This report concerns the type II toxin-antitoxin system VapC family toxin from Nitrososphaerota archaeon; the sequence used may be a single domain of it. VapC toxins are typically ribonucleases.

Target sequence: MTSFVFDTGALSLFYADDERLRPLIDKIHGGGARGLLSSVTLCEFYYKTCQSLGRDVATLWSRQLGERMQVVGADLDLSLSAGMEKCRNNRLSLADSYALALSKRVGGILLTTDSELAKSKEARVRHFEV

The binder is a nanobody of 115 residues. It is numbered sequentially along the chain shown, not by an antibody scheme.

Starting binder sequence: EVQLVESGGGLVQTGDSLRLSCAASGSASDVLFTAWFRQAPGKQRELVARVDPEGSTKYADFAKVRFTISRDTAKQTVYLQMSSLRPEDTAVYYCAVVKVFAFYWGQGTQVTVSS

In silico complex, binder last:
Amino acid sequence: MTSFVFDTGALSLFYADDERLRPLIDKIHGGGARGLLSSVTLCEFYYKTCQSLGRDVATLWSRQLGERMQVVGADLDLSLSAGMEKCRNNRLSLADSYALALSKRVGGILLTTDSELAKSKEARVRHFEV
Amino acid sequence: EVQLVESGGGLVQTGDSLRLSCAASGSASDVLFTAWFRQAPGKQRELVARVDPEGSTKYADFAKVRFTISRDTAKQTVYLQMSSLRPEDTAVYYCAVVKVFAFYWGQGTQVTVSS
Repeated sequence: MTSFVFDTGALSLFYADDERLRPLIDKIHGGGARGLLSSVTLCEFYYKTCQSLGRDVATLWSRQLGERMQVVGADLDLSLSAGMEKCRNNRLSLADSYALALSKRVGGILLTTDSELAKSKEARVRHFEV
Repeated sequence: EVQLVESGGGLVQTGDSLRLSCAASGSASDVLFTAWFRQAPGKQRELVARVDPEGSTKYADFAKVRFTISRDTAKQTVYLQMSSLRPEDTAVYYCAVVKVFAFYWGQGTQVTVSS
């Protein structure tokens, strides 16, 4: 079963009704794949949505993500792995470092809009141009 | 799927008023609110005002006194009445519909306020 890990940009594309994500989301909802995000990514999604669309939308959409996807907490092992990713590439944001670490942990495909993450040769990455 | 068409923009003088219109077509289901945003050159897009299906409104601080959002549900149209316009209101104004699972916006309408 395929695991898809979302960064903040990929979540934004989903909520923008981007057609490239529609088949992936259908697969997750149909039980043919897992959708995952780190709790750090969820925090970033919340505050960006709150700043742009308001607290009520941010709360609604963030709770939807918790119901429809697996939110993975920043436990010790994930935090050290994310720290190593940030150490190796200081241009990564903290949230992206956690997203990359999570994708490696689950052997999944990282869905991202970030061109810096797309350059990773050690992770399977699906980059969406924006 | 929602399509949005903004209109009513143009070139006006400081102190003038304008009324922007946003005509929506497509499904009205699951709408949380319809909103106006604006984007000045070199700046990020910012919320101006929003109205929900029950008529409740919210405004950005800069808009509270001078701008009024309203809607005509029979025509699926949302308006932004802008008064006492200033050069800093110069921007492209975008209409957006925010739904439970998505949001949509139009192409925008230019408002230019000369000194």

Structures and outcomes here are all computed; no binding has been measured.

In the model, the starting binder sits mainly against target helices, with CDR3 supplying most of the contacts. Binder F103 packs against target Y15, A16 and W61, and its backbone hydrogen-bonds to the backbone of Y15. Binder Y104 hydrogen-bonds to and packs against D17, a loop residue. The backbones of binder K99 and V100 hydrogen-bond to W61, and that of V100 also to Q64. Binder V98 packs on V57 and W61, and F101 on Q64 and R68. From CDR1, L32 packs on L60 and F33 on V57. From CDR2, R50 forms a salt bridge with D56. This design is the first parent sequence.

## Trial 1: R50F

The mutation is R50F, and the predicted binding call is much weaker than the parent sequence, which is kept. In the parent sequence, CDR2 residue R50 pairs its positive charge with target D56. Phenylalanine has no charge to offer that acid, which probably contributes to the loss. The variant's pose is too uncertain to read new contacts.

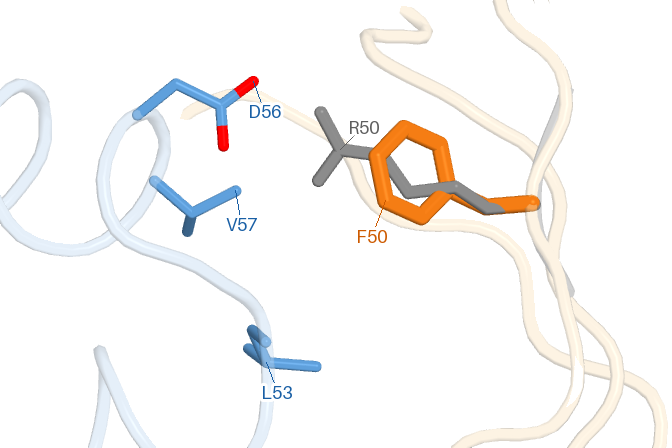
Close-up of R50F near target L53, D56 and V57, with the variant laid onto the earlier pose; the old side chain is gray, the new one orange and the target residues blue. Throughout, dashed lines are the polar contacts of just the one model drawn; the text goes by what most predictions agree on, which may be fewer bonds.

## Trial 2: K99M and Y104M

Predicted affinity following K99M and Y104M turns out lower, and the parent sequence stays. Both residues are in CDR3. K99 reaches W61 through its backbone, whereas Y104 hydrogen-bonds to D17 and packs on it. Methionine lacks tyrosine's polar hydroxyl, a likely drawback beside D17. The model does not place the variant reliably, and the two mutations cannot be separated.

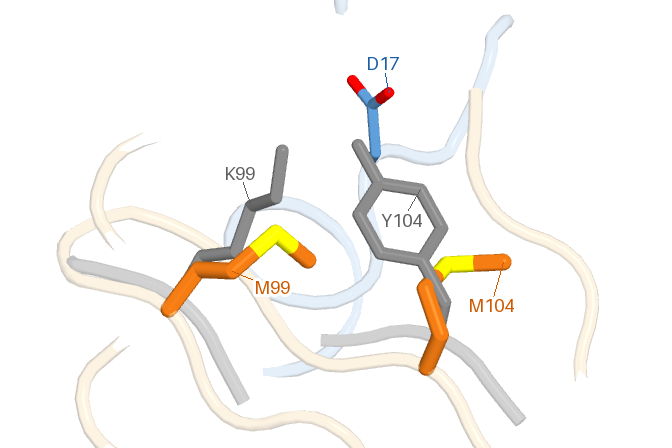
Close-up of K99M and Y104M, with target D17 drawn.

## Trial 3: F103D

The verdict on F103D is strongly reduced predicted binding, so the parent sequence is retained. F103, in CDR3, packs on Y15, A16 and W61 while its backbone bonds to that of Y15. Aspartate replaces a large aromatic side chain with a small charged one, and that charge is probably a poor match for the nonpolar parts of this surface. No dependable pose shows which contacts survive.

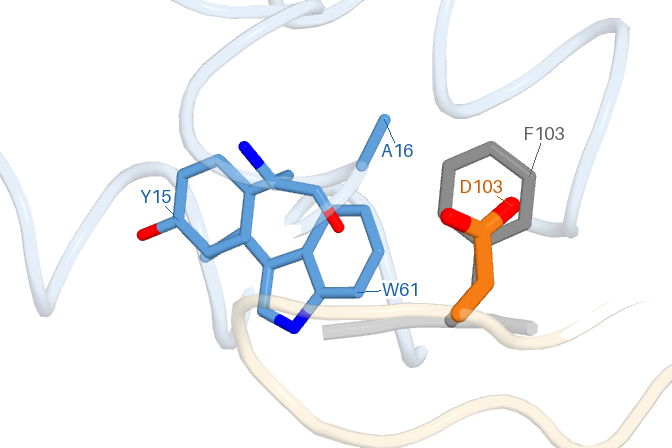
Close-up of F103D near target Y15, A16 and W61, with the variant laid onto the earlier pose.

## Trial 4: R50E

As a result of R50E, predicted affinity decreases, and the parent sequence is unchanged. The mutation returns to the CDR2 residue that forms a salt bridge with D56. Glutamate reverses the charge, so two acids would now face each other; repulsion is a reasonable inference. The new contacts themselves remain unresolved.

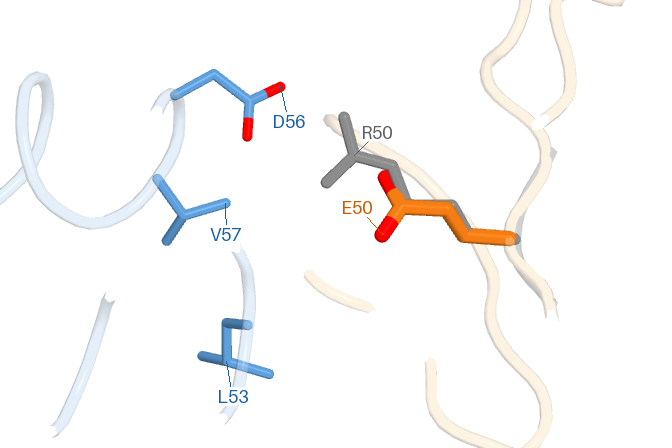
Close-up of R50E near target L53, D56 and V57, with the variant laid onto the earlier pose.

## Trial 5: L32M and R50Y

Given L32M and R50Y, the variant is expected to fall well short of the parent sequence in binding the target. The parent sequence therefore stands. L32, in CDR1, packs on L60, and R50 pairs with D56. Methionine is still nonpolar, but tyrosine is normally uncharged and cannot replace the salt bridge, which may account for part of the drop. The pose is uncertain, and the share due to each mutation is unknown.

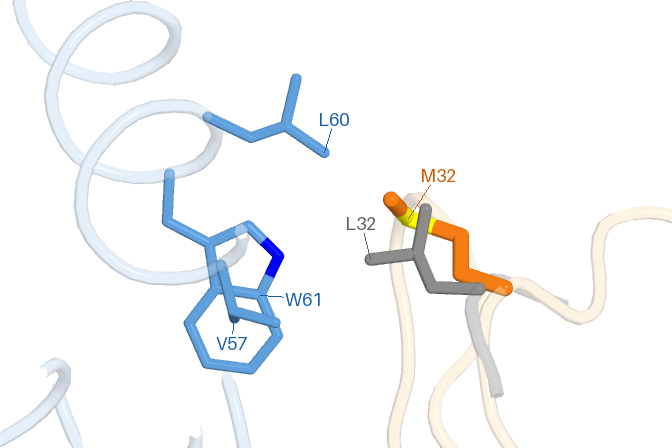
Close-up of L32M near target V57, L60 and W61, with the variant laid onto the earlier pose.

## Trial 6: R50A

The binder is altered by R50A, and its predicted grip on the target is greatly loosened. The parent sequence is kept. Alanine is small and uncharged, so the salt bridge from CDR2 to D56 cannot form. Losing that charge pairing is the likeliest reason for the decline, although the variant's own pose is not well determined.

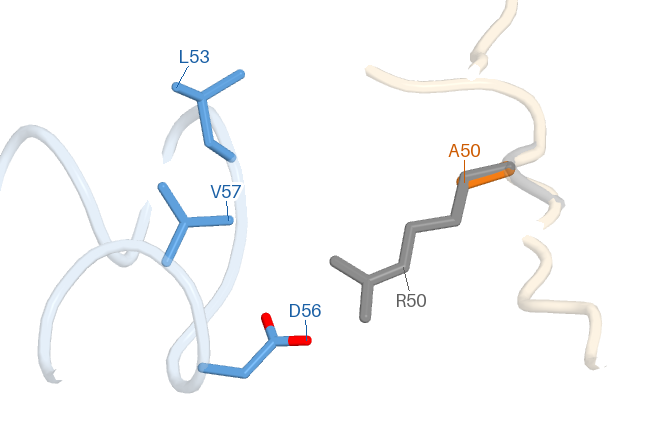
Close-up of R50A near target L53, D56 and V57, with the variant laid onto the earlier pose.

## Trial 7: V100L and F101A

The mutations are V100L and F101A, and the predicted binding call is much weaker than the parent sequence, which remains in place. In CDR3, V100 hydrogen-bonds through its backbone to W61 and Q64, while F101 packs on Q64 and R68. Alanine removes most of the F101 side chain, and leucine is bulkier than valine. Either change could matter, but without a confident pose the trial does not say which.

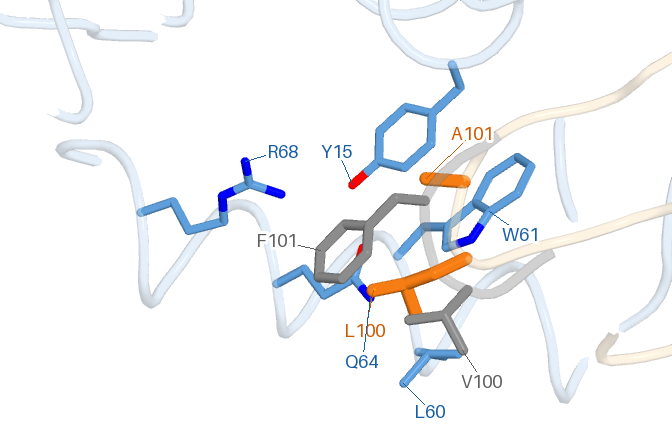
Close-up of V100L and F101A near target Y15, L60, W61, Q64 and R68, with the variant laid onto the earlier pose.

## Trial 8: F101R, A102G and F103A

Predicted affinity following F101R, A102G and F103A turns out higher, and this variant becomes the parent sequence. All three mutations lie in CDR3. F101 gives up its packing on Q64 and R68, and R101 places a positive charge close to the positive R68. Residue 102 makes only slight contact before and after. A103 loses the packing of F103 on Y15, A16 and W61 but keeps the backbone hydrogen bond to Y15. These contacts do not explain the gain, and no single mutation can be credited.

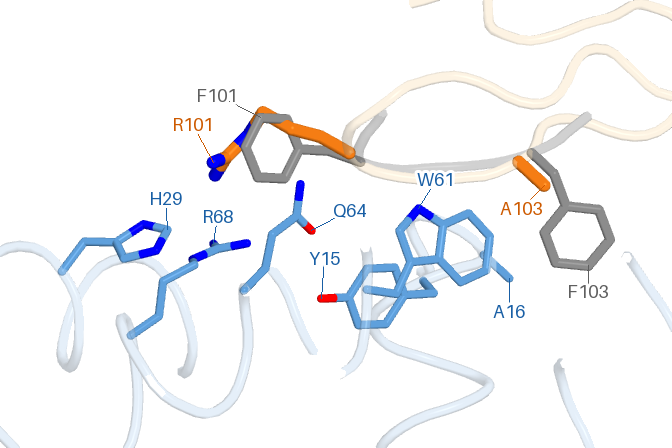
Close-up of F101R and F103A near target Y15, A16, H29, W61, Q64 and R68.

## Trial 9: S29E and R101N

The verdict on S29E and R101N is improved predicted binding, and the variant becomes the parent sequence. Residue 29, in CDR1, has no steady contact with the target either way. At position 101, neutral asparagine replaces the arginine that sat near R68, leaving light contact with Y15 and W61. Removing the repulsion between like charges may help, but the contribution of S29E is not isolated.

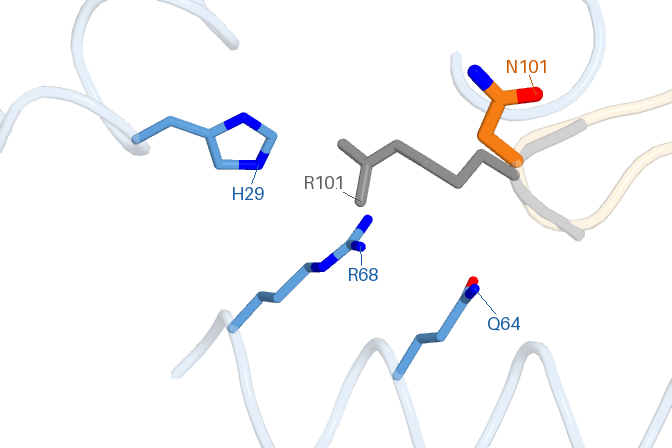
Close-up of R101N near target H29, Q64 and R68.

## Trial 10: L32M and V98L

As a result of L32M and V98L, predicted affinity decreases sharply, and the parent sequence is retained. L32 packs on L60 from CDR1, and V98 packs on V57 and W61 from CDR3. Both replacements are nonpolar, so lost hydrophobic character is not an obvious cause. Differences in side-chain shape may be involved, but the uncertain pose leaves the result unexplained.

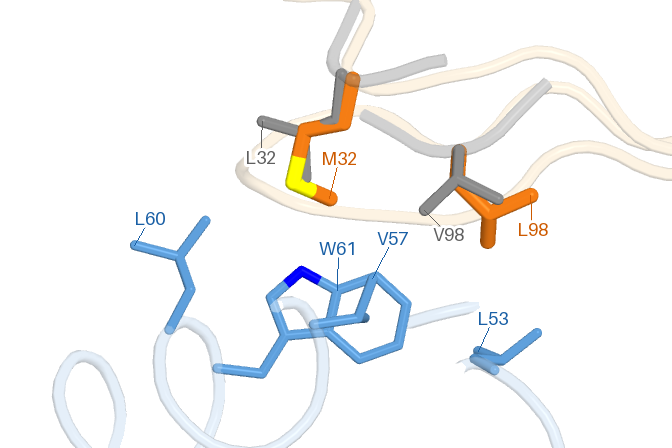
Close-up of L32M and V98L near target L53, V57, L60 and W61.

## Trial 11: G102A

Given G102A, the variant is expected to surpass the parent sequence in binding the target, and it takes that place. G102, in CDR3, makes only slight contact with Y15 and W61; A102 packs on Y15. The added methyl group probably helps through this small nonpolar contact. The change has a cost elsewhere: V98 no longer packs on W61, nor V100 on L60. As the only mutation, G102A accounts for the predicted gain.

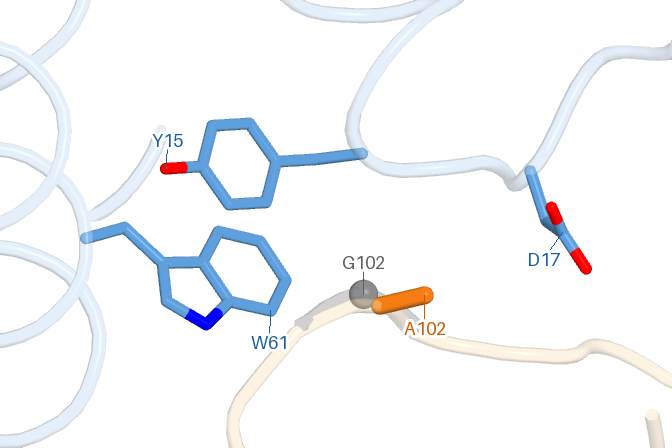
Close-up of G102A near target Y15, D17 and W61.

## Trial 12: V98G and A102S

The binder is altered by V98G and A102S, and its predicted grip on the target is greatly loosened. The parent sequence stays. V98 packs on V57, and A102 on Y15. Glycine has no side chain with which to keep the V57 contact, a plausible contributor to the loss. Serine is small but more polar than alanine; its separate effect is unknown, and the pose is unreliable.

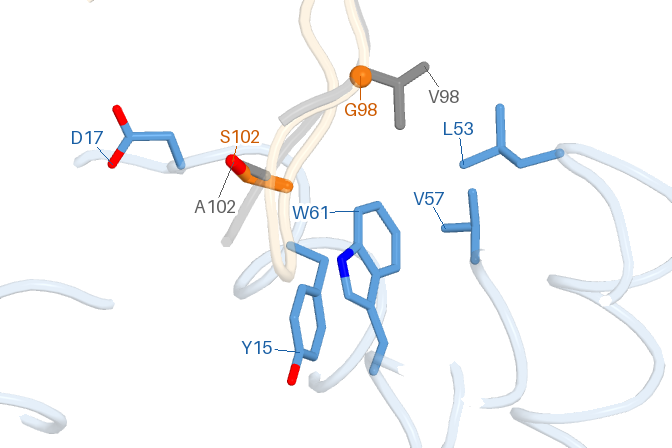
Close-up of V98G and A102S near target Y15, D17, L53, V57 and W61, with the variant laid onto the earlier pose.

## Trial 13: L32V, K99I and A102R

The mutations are L32V, K99I and A102R, and the predicted binding call is much weaker than the parent sequence, which is kept. L32 packs on L60, K99 lightly touches W61, and A102 packs on Y15. Arginine puts a long, charged side chain where a small nonpolar one sat, which may be hard to accommodate. The pose is not well defined, and the other two mutations may also contribute.

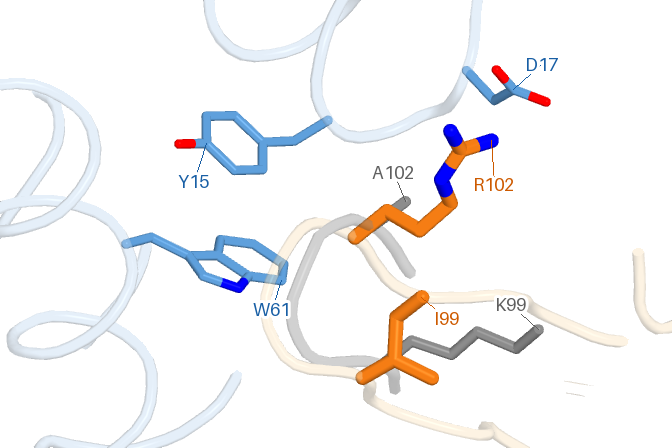
Close-up of K99I and A102R near target Y15, D17 and W61.

## Trial 14: F33R and Y104W

Predicted affinity following F33R and Y104W turns out far lower, and the parent sequence remains. F33 packs on V57 from CDR1, while Y104 hydrogen-bonds to and packs on D17. Neither replacement holds a steady contact. The whole pose shifts, also breaking the salt bridge between R50 and D56 and the hydrogen bond from N101 to Q64. Arginine's charge is probably ill-suited to nonpolar V57, but the trial cannot show which mutation drives the shift.

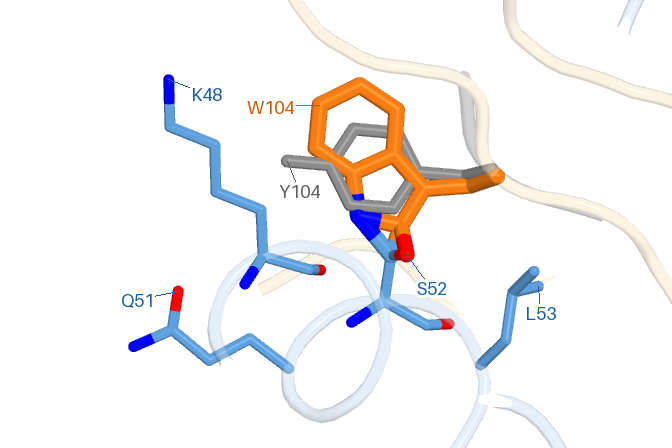
Close-up of Y104W near target K48, Q51, S52 and L53, with the old binder laid onto the new pose.

## Trial 15: R50H

The verdict on R50H is reduced predicted binding, so the parent sequence stands. R50 pairs with D56, but H50 has no steady target contact. Histidine is smaller than arginine and often uncharged near neutral pH, which probably makes it a weaker partner for the acid. V100 gains packing on L60, but this does not offset the predicted loss.

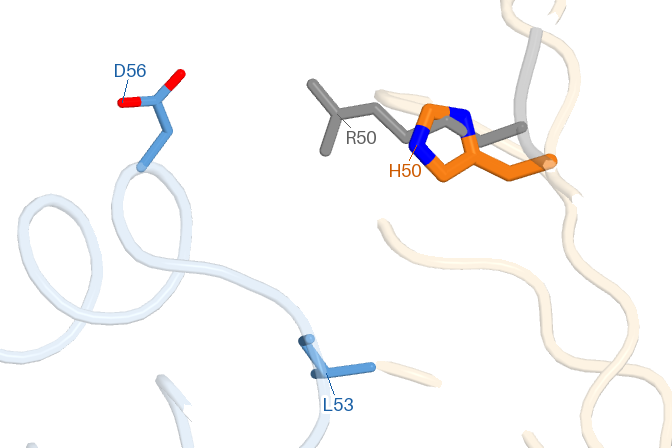
Close-up of R50H near target L53 and D56.

## Trial 16: N101D, A102Y and A103M

As a result of N101D, A102Y and A103M, predicted affinity decreases sharply, and the parent sequence is kept. N101 hydrogen-bonds to Q64 and R68; D101 forms a salt bridge with R68. Y102 packs on F14, Y15 and D17, where A102 packed on Y15 alone. M103 keeps the backbone bond to Y15 and packs on L53 as well as W61. V98 also gains W61, and V100 gains L60. Against this, Y104 loses its hydrogen bond to D17, and W105 its packing on L53. Those losses may matter, but the contacts as a whole do not explain so large a drop.

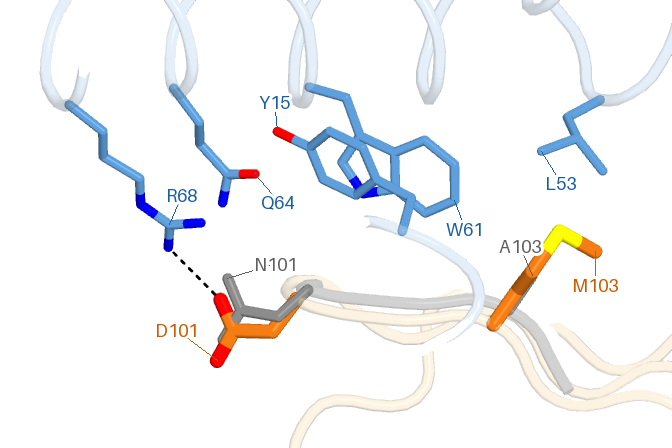
Close-up of N101D and A103M near target Y15, L53, W61, Q64 and R68.

## Trial 17: R50K, A102S and Y104G

Given R50K, A102S and Y104G, the variant is expected to fall well short of the parent sequence in binding the target, and the parent sequence is retained. K50 keeps the positive charge of R50 but makes no steady contact with D56. S102 still packs on Y15. G104 has no side chain to replace tyrosine's contacts with D17, a likely part of the loss. The three effects remain entangled.

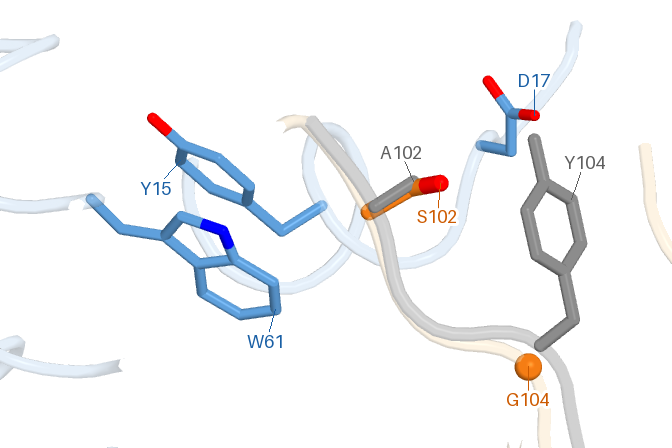
Close-up of A102S and Y104G near target Y15, D17 and W61.

## Final design

The best design overall is the variant from trial 11, predicted to bind far better than the start. It differs from the starting sequence by S29E, F101N and F103A; residue 102 is alanine again.

Final binder sequence: EVQLVESGGGLVQTGDSLRLSCAASGSAEDVLFTAWFRQAPGKQRELVARVDPEGSTKYADFAKVRFTISRDTAKQTVYLQMSSLRPEDTAVYYCAVVKVNAAYWGQGTQVTVSS

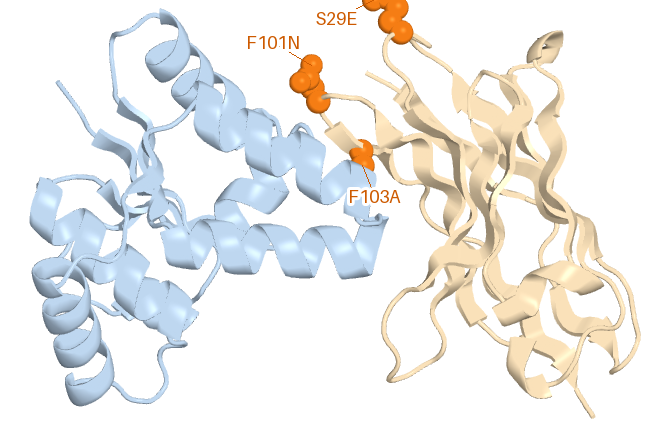
The whole final complex, with the target in pale blue, the binder in pale orange and the side chains that differ from the start as orange spheres.

## What this target wants from a binder

The predictions favor arginine at binder position 50, facing target D56. Phenylalanine, glutamate, alanine and histidine each lower predicted binding on their own. Tyrosine and lysine appear only in weaker combinations, though the lysine model suggests that positive charge alone may not secure the contact.

Near target Y15, small residues look best at positions 102 and 103. Alanine at 102 is predicted to beat glycine directly, while serine, arginine and tyrosine occur only in weaker combinations. Alanine at 103 belongs to an improved combination and keeps the backbone bond to Y15. Aspartate there is clearly disfavored when tested alone, but methionine is not tested separately.

At position 101, facing Q64 and R68, neutral, polar asparagine is the favored choice, and arginine's like charge is best avoided. This rests on combined mutations, as does the evidence against aspartate, despite its salt bridge with R68.

Tyrosine at 104 suits D17 through both packing and hydrogen bonding; methionine, tryptophan and glycine all appear in weaker combinations. The nonpolar patch of V57, L60 and W61 is served by L32, F33 and V98. Changes at these positions, even to other nonpolar residues at 32 and 98, accompany predicted losses, but none is tested alone. Keeping these side chains is therefore the cautious choice, as is keeping V100, whose backbone bonds to W61 and Q64.

More contacts do not guarantee a better prediction: the modelled interface improves after losing the bulk of F103, and weakens in a variant that gains several contacts.